Interviewer: What is the target, and where does the binder sit?

Designer: It is a META domain-containing protein from Bacteroidota. The site is a group of strands and neighbouring loops, with aromatic, polar and positively charged side chains. All structures and outcomes here are computed predictions, not laboratory measurements.

Interviewer: The target's sequence, possibly one domain of the protein, is: MKKSMWLAAAALWAGWLTTGCATQRNVALPQDVTYVIVSIGGYDTDKDGRPDITFAKSGQFFGSTGCNRYFGQYLSEGPDIEVVGNVGMTRMYCHNQAEQEQLLAREIVKIKKFEVRGNRLTLTTEDGLKIEGVRAK

Our first template, a 69-residue minibinder, is: GHFDFEELYIPPSKDPKVNKEAERRVDEFVEKLKKAESAEEARRAFEEFVREMREYMEKNGLKFTVKRN

This is the structural model for those sequences.
Amino acid sequence: MKKSMWLAAAALWAGWLTTGCATQRNVALPQDVTYVIVSIGGYDTDKDGRPDITFAKSGQFFGSTGCNRYFGQYLSEGPDIEVVGNVGMTRMYCHNQAEQEQLLAREIVKIKKFEVRGNRLTLTTEDGLKIEGVRAK
Amino acid sequence: GHFDFEELYIPPSKDPKVNKEAERRVDEFVEKLKKAESAEEARRAFEEFVREMREYMEKNGLKFTVKRN
Repeated sequence: MKKSMWLAAAALWAGWLTTGCATQRNVALPQDVTYVIVSIGGYDTDKDGRPDITFAKSGQFFGSTGCNRYFGQYLSEGPDIEVVGNVGMTRMYCHNQAEQEQLLAREIVKIKKFEVRGNRLTLTTEDGLKIEGVRAK
Repeated sequence: GHFDFEELYIPPSKDPKVNKEAERRVDEFVEKLKKAESAEEARRAFEEFVREMREYMEKNGLKFTVKRN
């Protein structure tokens, strides 16, 4: 009993340590969850429309710029994320949100890290710019 | 593996029903991306969407443009 109890504790510690090394400061990137983008590097989006982003399990991401739809592919590991390949976008009429659309399209291809905290997603670009999202209701 | 999506130039129509159907087709494509289980499945969904949208636009006398970038 005493020896087996210690061995079990050691195994749990080894398992925890291994899991700890792989726990990745990462609240894992939530899959199939839509985030409403509320800020792009300090540009507030709430009043002018609601861009959004969803990361799908199979490695696609997609959303709205506020007027057009965009879609692409990503890879993630731990807190790291990278857009791979080109991002596609519809180019239908975009009257009042062209600046917001252009900003999002420019910055989304540069994301390098993510952080999830409660209902918030923060994507950080290679230049340190932050895209802030709030989980949709 | 990955593949490249492309920019899609979907012209507006004077007929609001055509605009609404174009939006519905985009929504349907996005749903297929949400449900795709692989990059290959996503690629096939995109190719089918482009082919079907082109056919629909041509039926309605509209020029559908796909730009690779």

Is swapping the binder's V30 for isoleucine, V30I, likely to hurt the interaction?

Designer: No, predicted binding stays about the same. This residue, in the first helix, trades packing against target R69 for packing against target F62. One contact seems to offset the other, and the template stays.

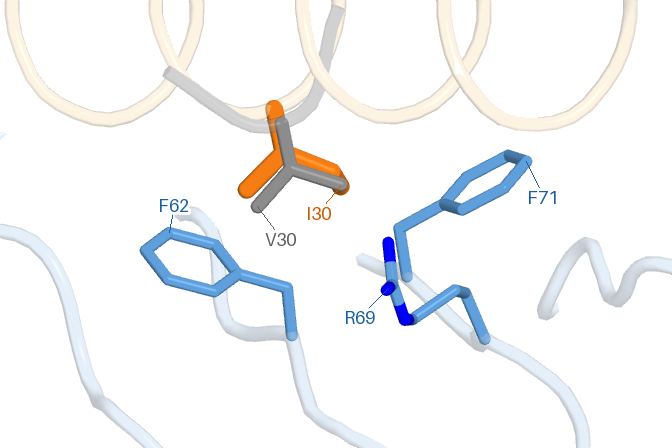
V30I beside target F62, R69 and F71, with the old side chain gray, the new one orange and target residues blue. Dashes in these pictures mark polar contacts in a single prediction; a bond that most other predictions lack is treated as absent in the text.

Interviewer: Could L8E/K34R boost binding?

Designer: No, predicted binding falls sharply. L8, in the binder's first strand, makes backbone hydrogen bonds with target M89 and R91. Glutamate loses them, and the binder's E7 loses its salt bridge to R91. R34 still touches target F62, as lysine did. I suspect the disturbed strand, but the swaps aren't separated.

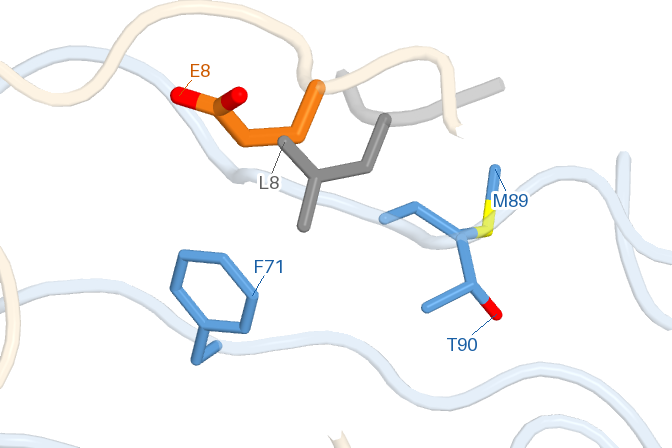
L8E with target F71, M89 and T90.

Interviewer: How would the binder fare with L8F?

Designer: Worse than the template, by prediction. The ring packs against target F71 and G88, but the backbone bonds to M89 and R91 disappear. Its bulk may push the strand out of place.

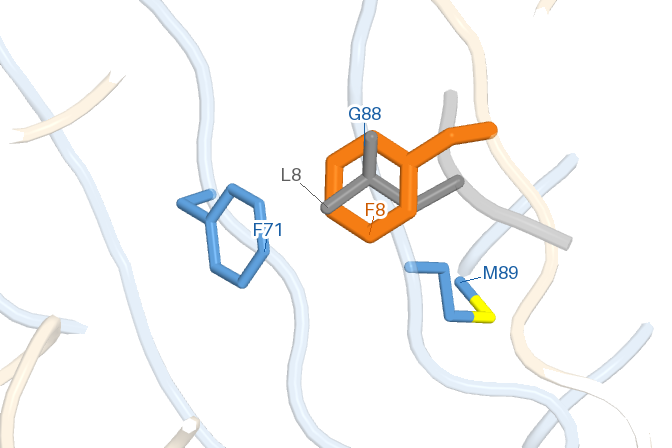
L8F near target F71, G88 and M89, with the old binder overlaid on the new pose.

Interviewer: Is H2F/E23K likely to hurt?

Designer: No, it is predicted to help. In the binder's opening loop, histidine packs only against target V84, whereas phenylalanine also reaches Q73 and L75. A nonpolar ring plausibly suits that leucine and valine. Position 23, in the first helix, has no lasting target contact either way, though I can't assign credit to one swap. Both enter the template.

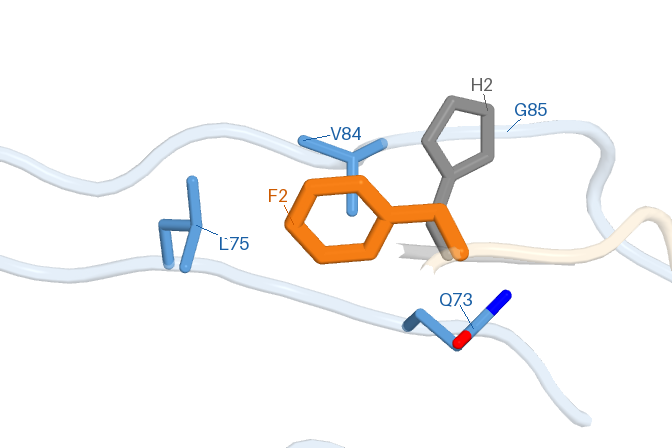
H2F among target Q73, L75, V84 and G85.

Interviewer: Could F5W/E6S strengthen the interaction?

Designer: No, the model makes it much weaker. The binder's loop residue F5 lies against target F71 and G72, and tryptophan keeps only F71. With serine at 6, a backbone bond to target M89 goes, and the binder's D4 also leaves target N86. The larger ring may fit poorly, but either swap could be responsible.

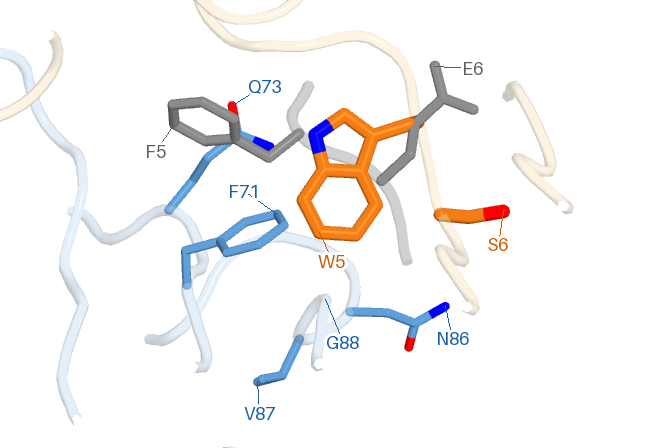
F5W/E6S near target F71, Q73 and N86, with the old binder overlaid on the new pose.

Interviewer: How would L8F fare on this template?

Designer: Far worse, in the prediction. Again the ring meets target F71 and G88 while the strand's bonds to M89 and R91 vanish. The binder's F3 gains contacts, but its F2 leaves target L75 and V84, so the disturbance seems to spread along the loop.

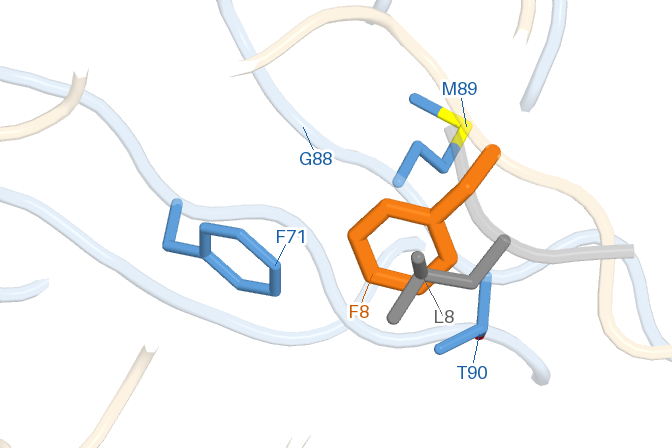
L8F with target F71, G88, M89 and T90.

Interviewer: Would Y9K/K34D harm binding?

Designer: Yes, a large loss is predicted. Strand residue 9 still touches target R91, but lysine brings a positive charge where a ring lay against the arginine. Helix residue 34 still touches target F62, but aspartate sits close to target D32. Like charges could repel in either place.

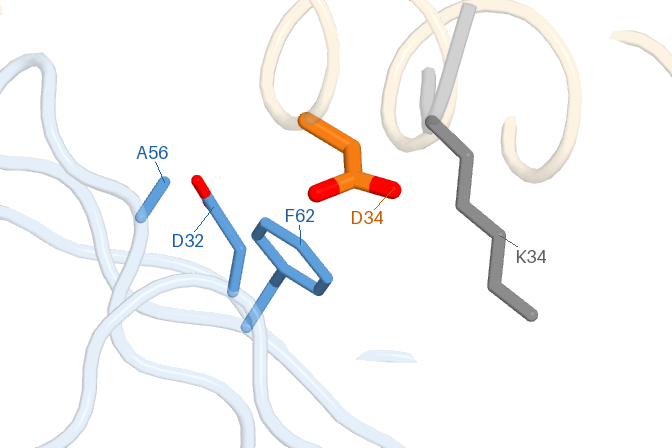
K34D near target D32, A56 and F62.

Interviewer: Could F46Y boost binding?

Designer: Yes, binding is expected to improve, and the swap joins the template. In the second helix, phenylalanine packs against target F71, while tyrosine only grazes it. The contacts don't explain this gain.

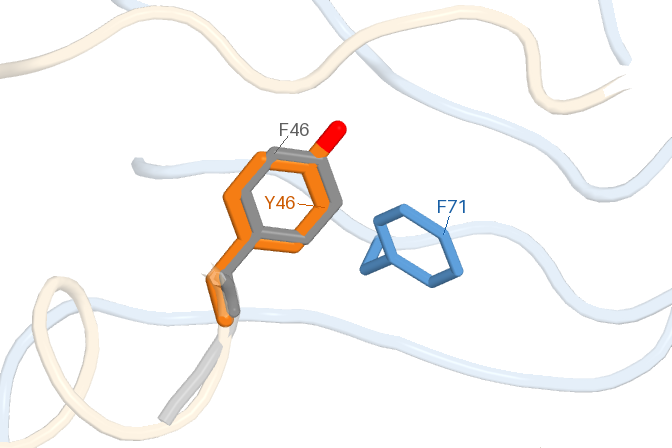
F46Y beside target F71.

Interviewer: Were this template to carry V30I, how would it compare?

Designer: It is predicted to be on par. Here valine already touches both target F62 and R69, and so does isoleucine. The extra carbon seems to add little, so valine stays.

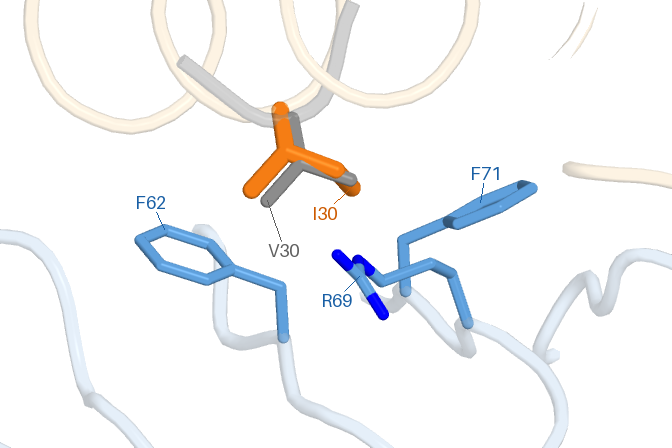
V30I with target F62, R69 and F71.

Interviewer: Is F5D likely to hurt?

Designer: Yes, severely, according to the model. Aspartate touches target N86 but loses both the backbone bond to it and the packing on F71 and G72. The binder's F3 takes up that packing, while its F2 leaves target L75 and V84. A small charged group seems a poor substitute for a ring covering this surface.

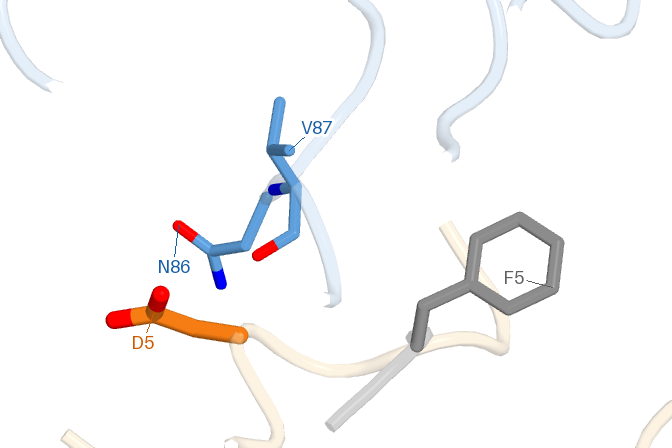
F5D near target N86 and V87, with the old binder overlaid on the new pose.

Interviewer: Could V26S/F29M improve the interaction?

Designer: No, predicted binding drops. Both positions are in the first helix. Valine packs against target R69 and T90, which the smaller, polar serine hardly reaches. Methionine keeps phenylalanine's contact with target F71. Lost packing at 26 is a plausible cause, though the swap at 29 may matter too.

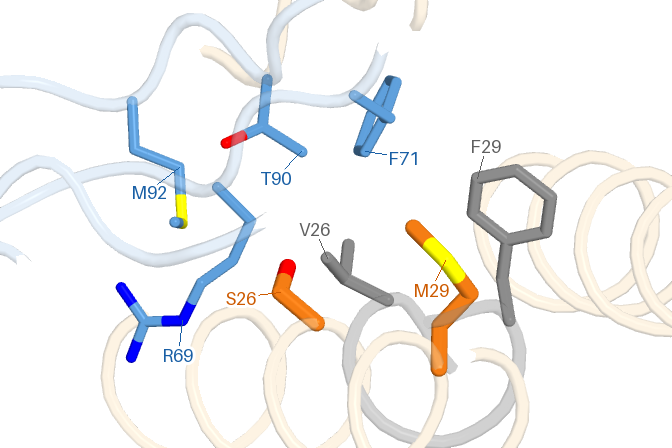
V26S/F29M with target R69, F71, T90 and M92.

Interviewer: How would F3Y/A42R fare?

Designer: Much worse than the template, the model suggests. Tyrosine at 3 keeps the backbone bond to target Q73 but loses the packing there. Arginine, in the second helix, still touches target Q60 and adds a hydrogen bond to S58. However, the binder's V30 and L33 leave target F62. Perhaps the long arginine displaces the helices, though neither swap is seen alone.

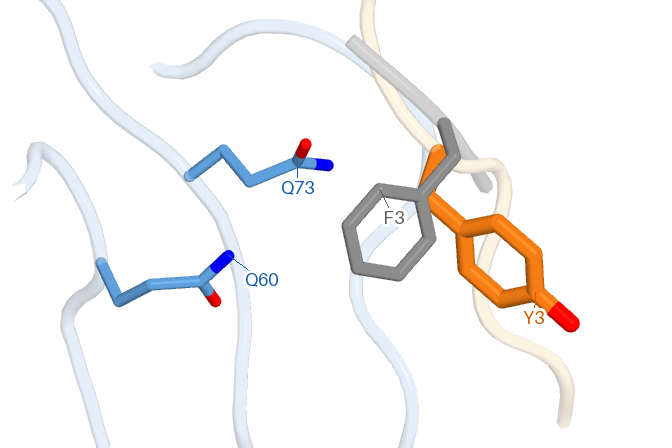
F3Y with target Q60 and Q73.

Interviewer: Would D27Q/N69H weaken binding?

Designer: Yes, it is predicted to. In the first helix, D27's salt bridge with target R69 becomes a hydrogen bond from neutral glutamine. The binder's last residue goes from brushing target N86 and V87 to a backbone hydrogen bond with N86, while its F5 loses one there. Losing the charge pair may be costly, but that isn't isolated.

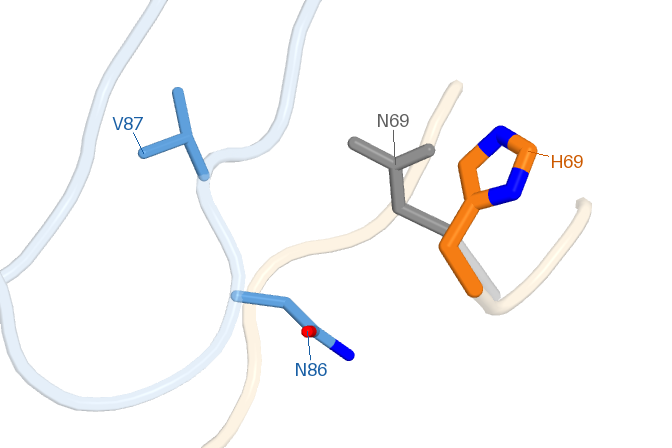
N69H near target N86 and V87.

Interviewer: Could F5Y boost binding?

Designer: Yes, the prediction improves. Tyrosine preserves the packing on target F71 and G72 and the backbone bond to N86, and adds a hydrogen bond to Q60. Its hydroxyl probably supplies that bond without disturbing the ring's fit. The binder's V30 loses target F62 and its A36 loses a bond to S58, yet this mutant becomes the template.

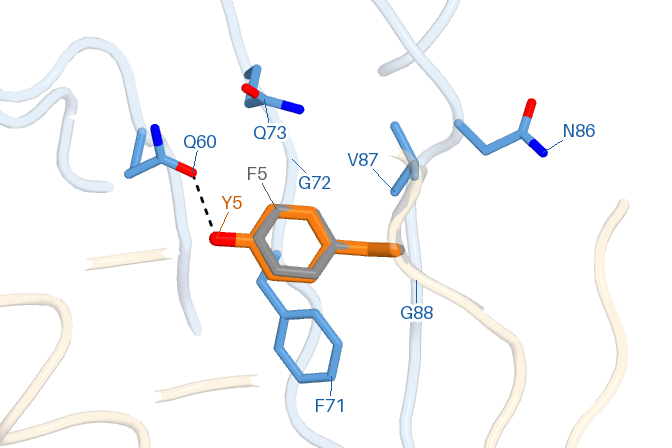
F5Y amid target Q60, F71, G72 and N86.

Interviewer: How would the binder do with G1Q?

Designer: About level with the template, as modelled. Glycine and glutamine both just skim target Q73 from the tip of the chain, so the added side chain apparently finds little to hold. Glycine stays.

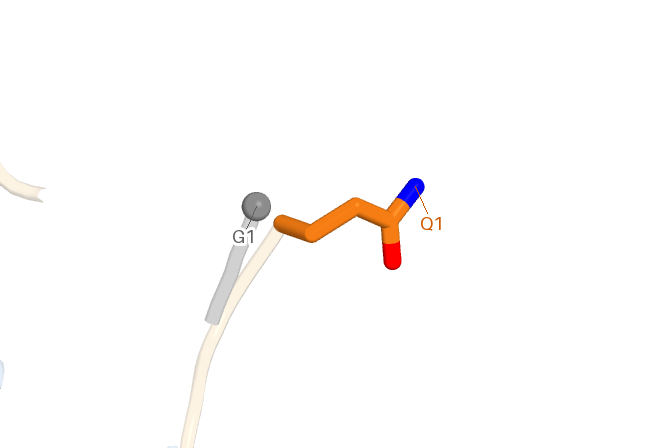
G1Q, with no target residue close enough to be drawn.

Interviewer: Is A22L likely to do harm?

Designer: No, predicted binding is essentially unchanged. From the first helix, leucine only brushes target M92, as alanine does. The position seems too peripheral for extra bulk to pay, and the template stands.

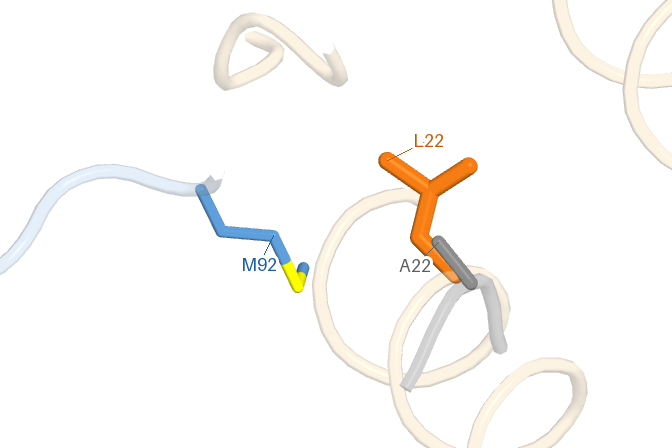
A22L near target M92.

Interviewer: Could V30M strengthen binding?

Designer: No, it is expected to stay level. Valine touches only target R69 in this template, while methionine also reaches F62, G63 and F71. Those added contacts bring no clear gain, so the position seems tolerant and valine remains.

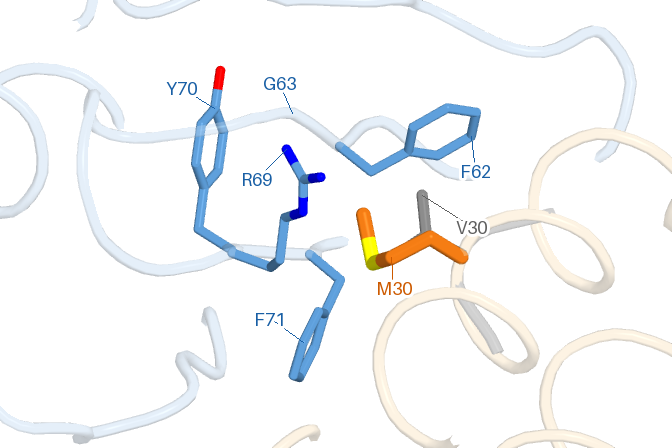
V30M among target F62, G63, R69 and F71.

Interviewer: Were the binder to carry L8Y, how would it fare?

Designer: Far worse, by prediction. Tyrosine keeps leucine's packing on target F71 and its backbone bonds to M89 and R91, and adds contact with T90. The binder's Y5, though, loses its backbone bond to target N86. Broken strand pairing therefore can't explain every loss at position 8. A ring may simply be hard to accommodate there.

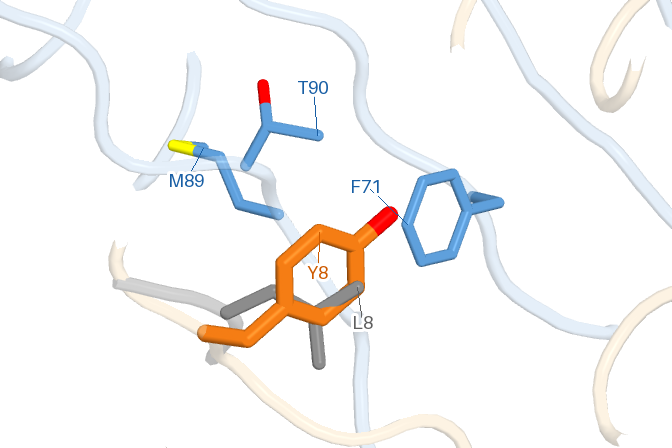
L8Y with target F71, M89 and T90.

Interviewer: Which design is best overall?

Designer: The one carrying H2F/F5Y/E23K/F46Y. It is predicted to bind far better than the start, with a confidently modelled interface: GFFDYEELYIPPSKDPKVNKEAKRRVDEFVEKLKKAESAEEARRAYEEFVREMREYMEKNGLKFTVKRN

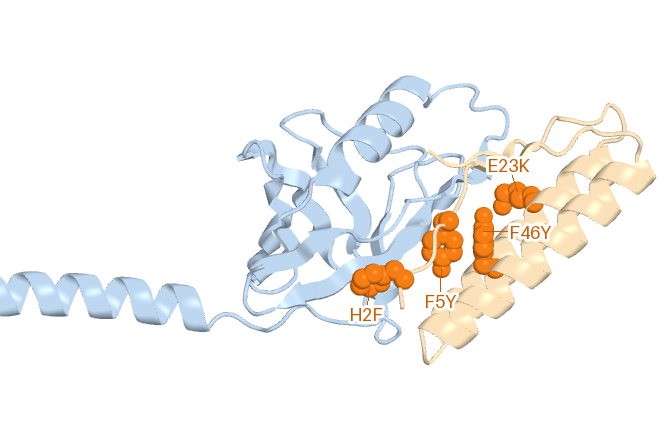
The final complex, with the target pale blue, the binder pale orange and the changed side chains as orange spheres.

Interviewer: So what does this target want from a binder?

Designer: The predictions favor a loop and strand held by backbone bonds to target Q73, N86, M89 and R91. Along that stretch, they favor leucine at binder position 8 and tyrosine at 5, which covers target F71 and G72 while reaching Q60. Phenylalanine at 2, against target L75 and V84, also looks useful, though it comes paired with K23. Tyrosine at 46 is favored for unclear reasons.

The best design also keeps acidic E7 and D27 opposite target R91 and R69, the ring of Y9 against R91, and nonpolar V26, F29 and L33 over target T90, F71 and F62. Position 30 accepts valine, isoleucine or methionine, and the swaps at 1 and 22 matter little.

The predictions argue most directly against rings at 8 and aspartate at 5. With less certainty, because the swaps come in pairs, they discourage glutamate at 8, tryptophan at 5, serine at 26, arginine at 42, removing the charge at 27, and placing like charges beside target R91 or D32.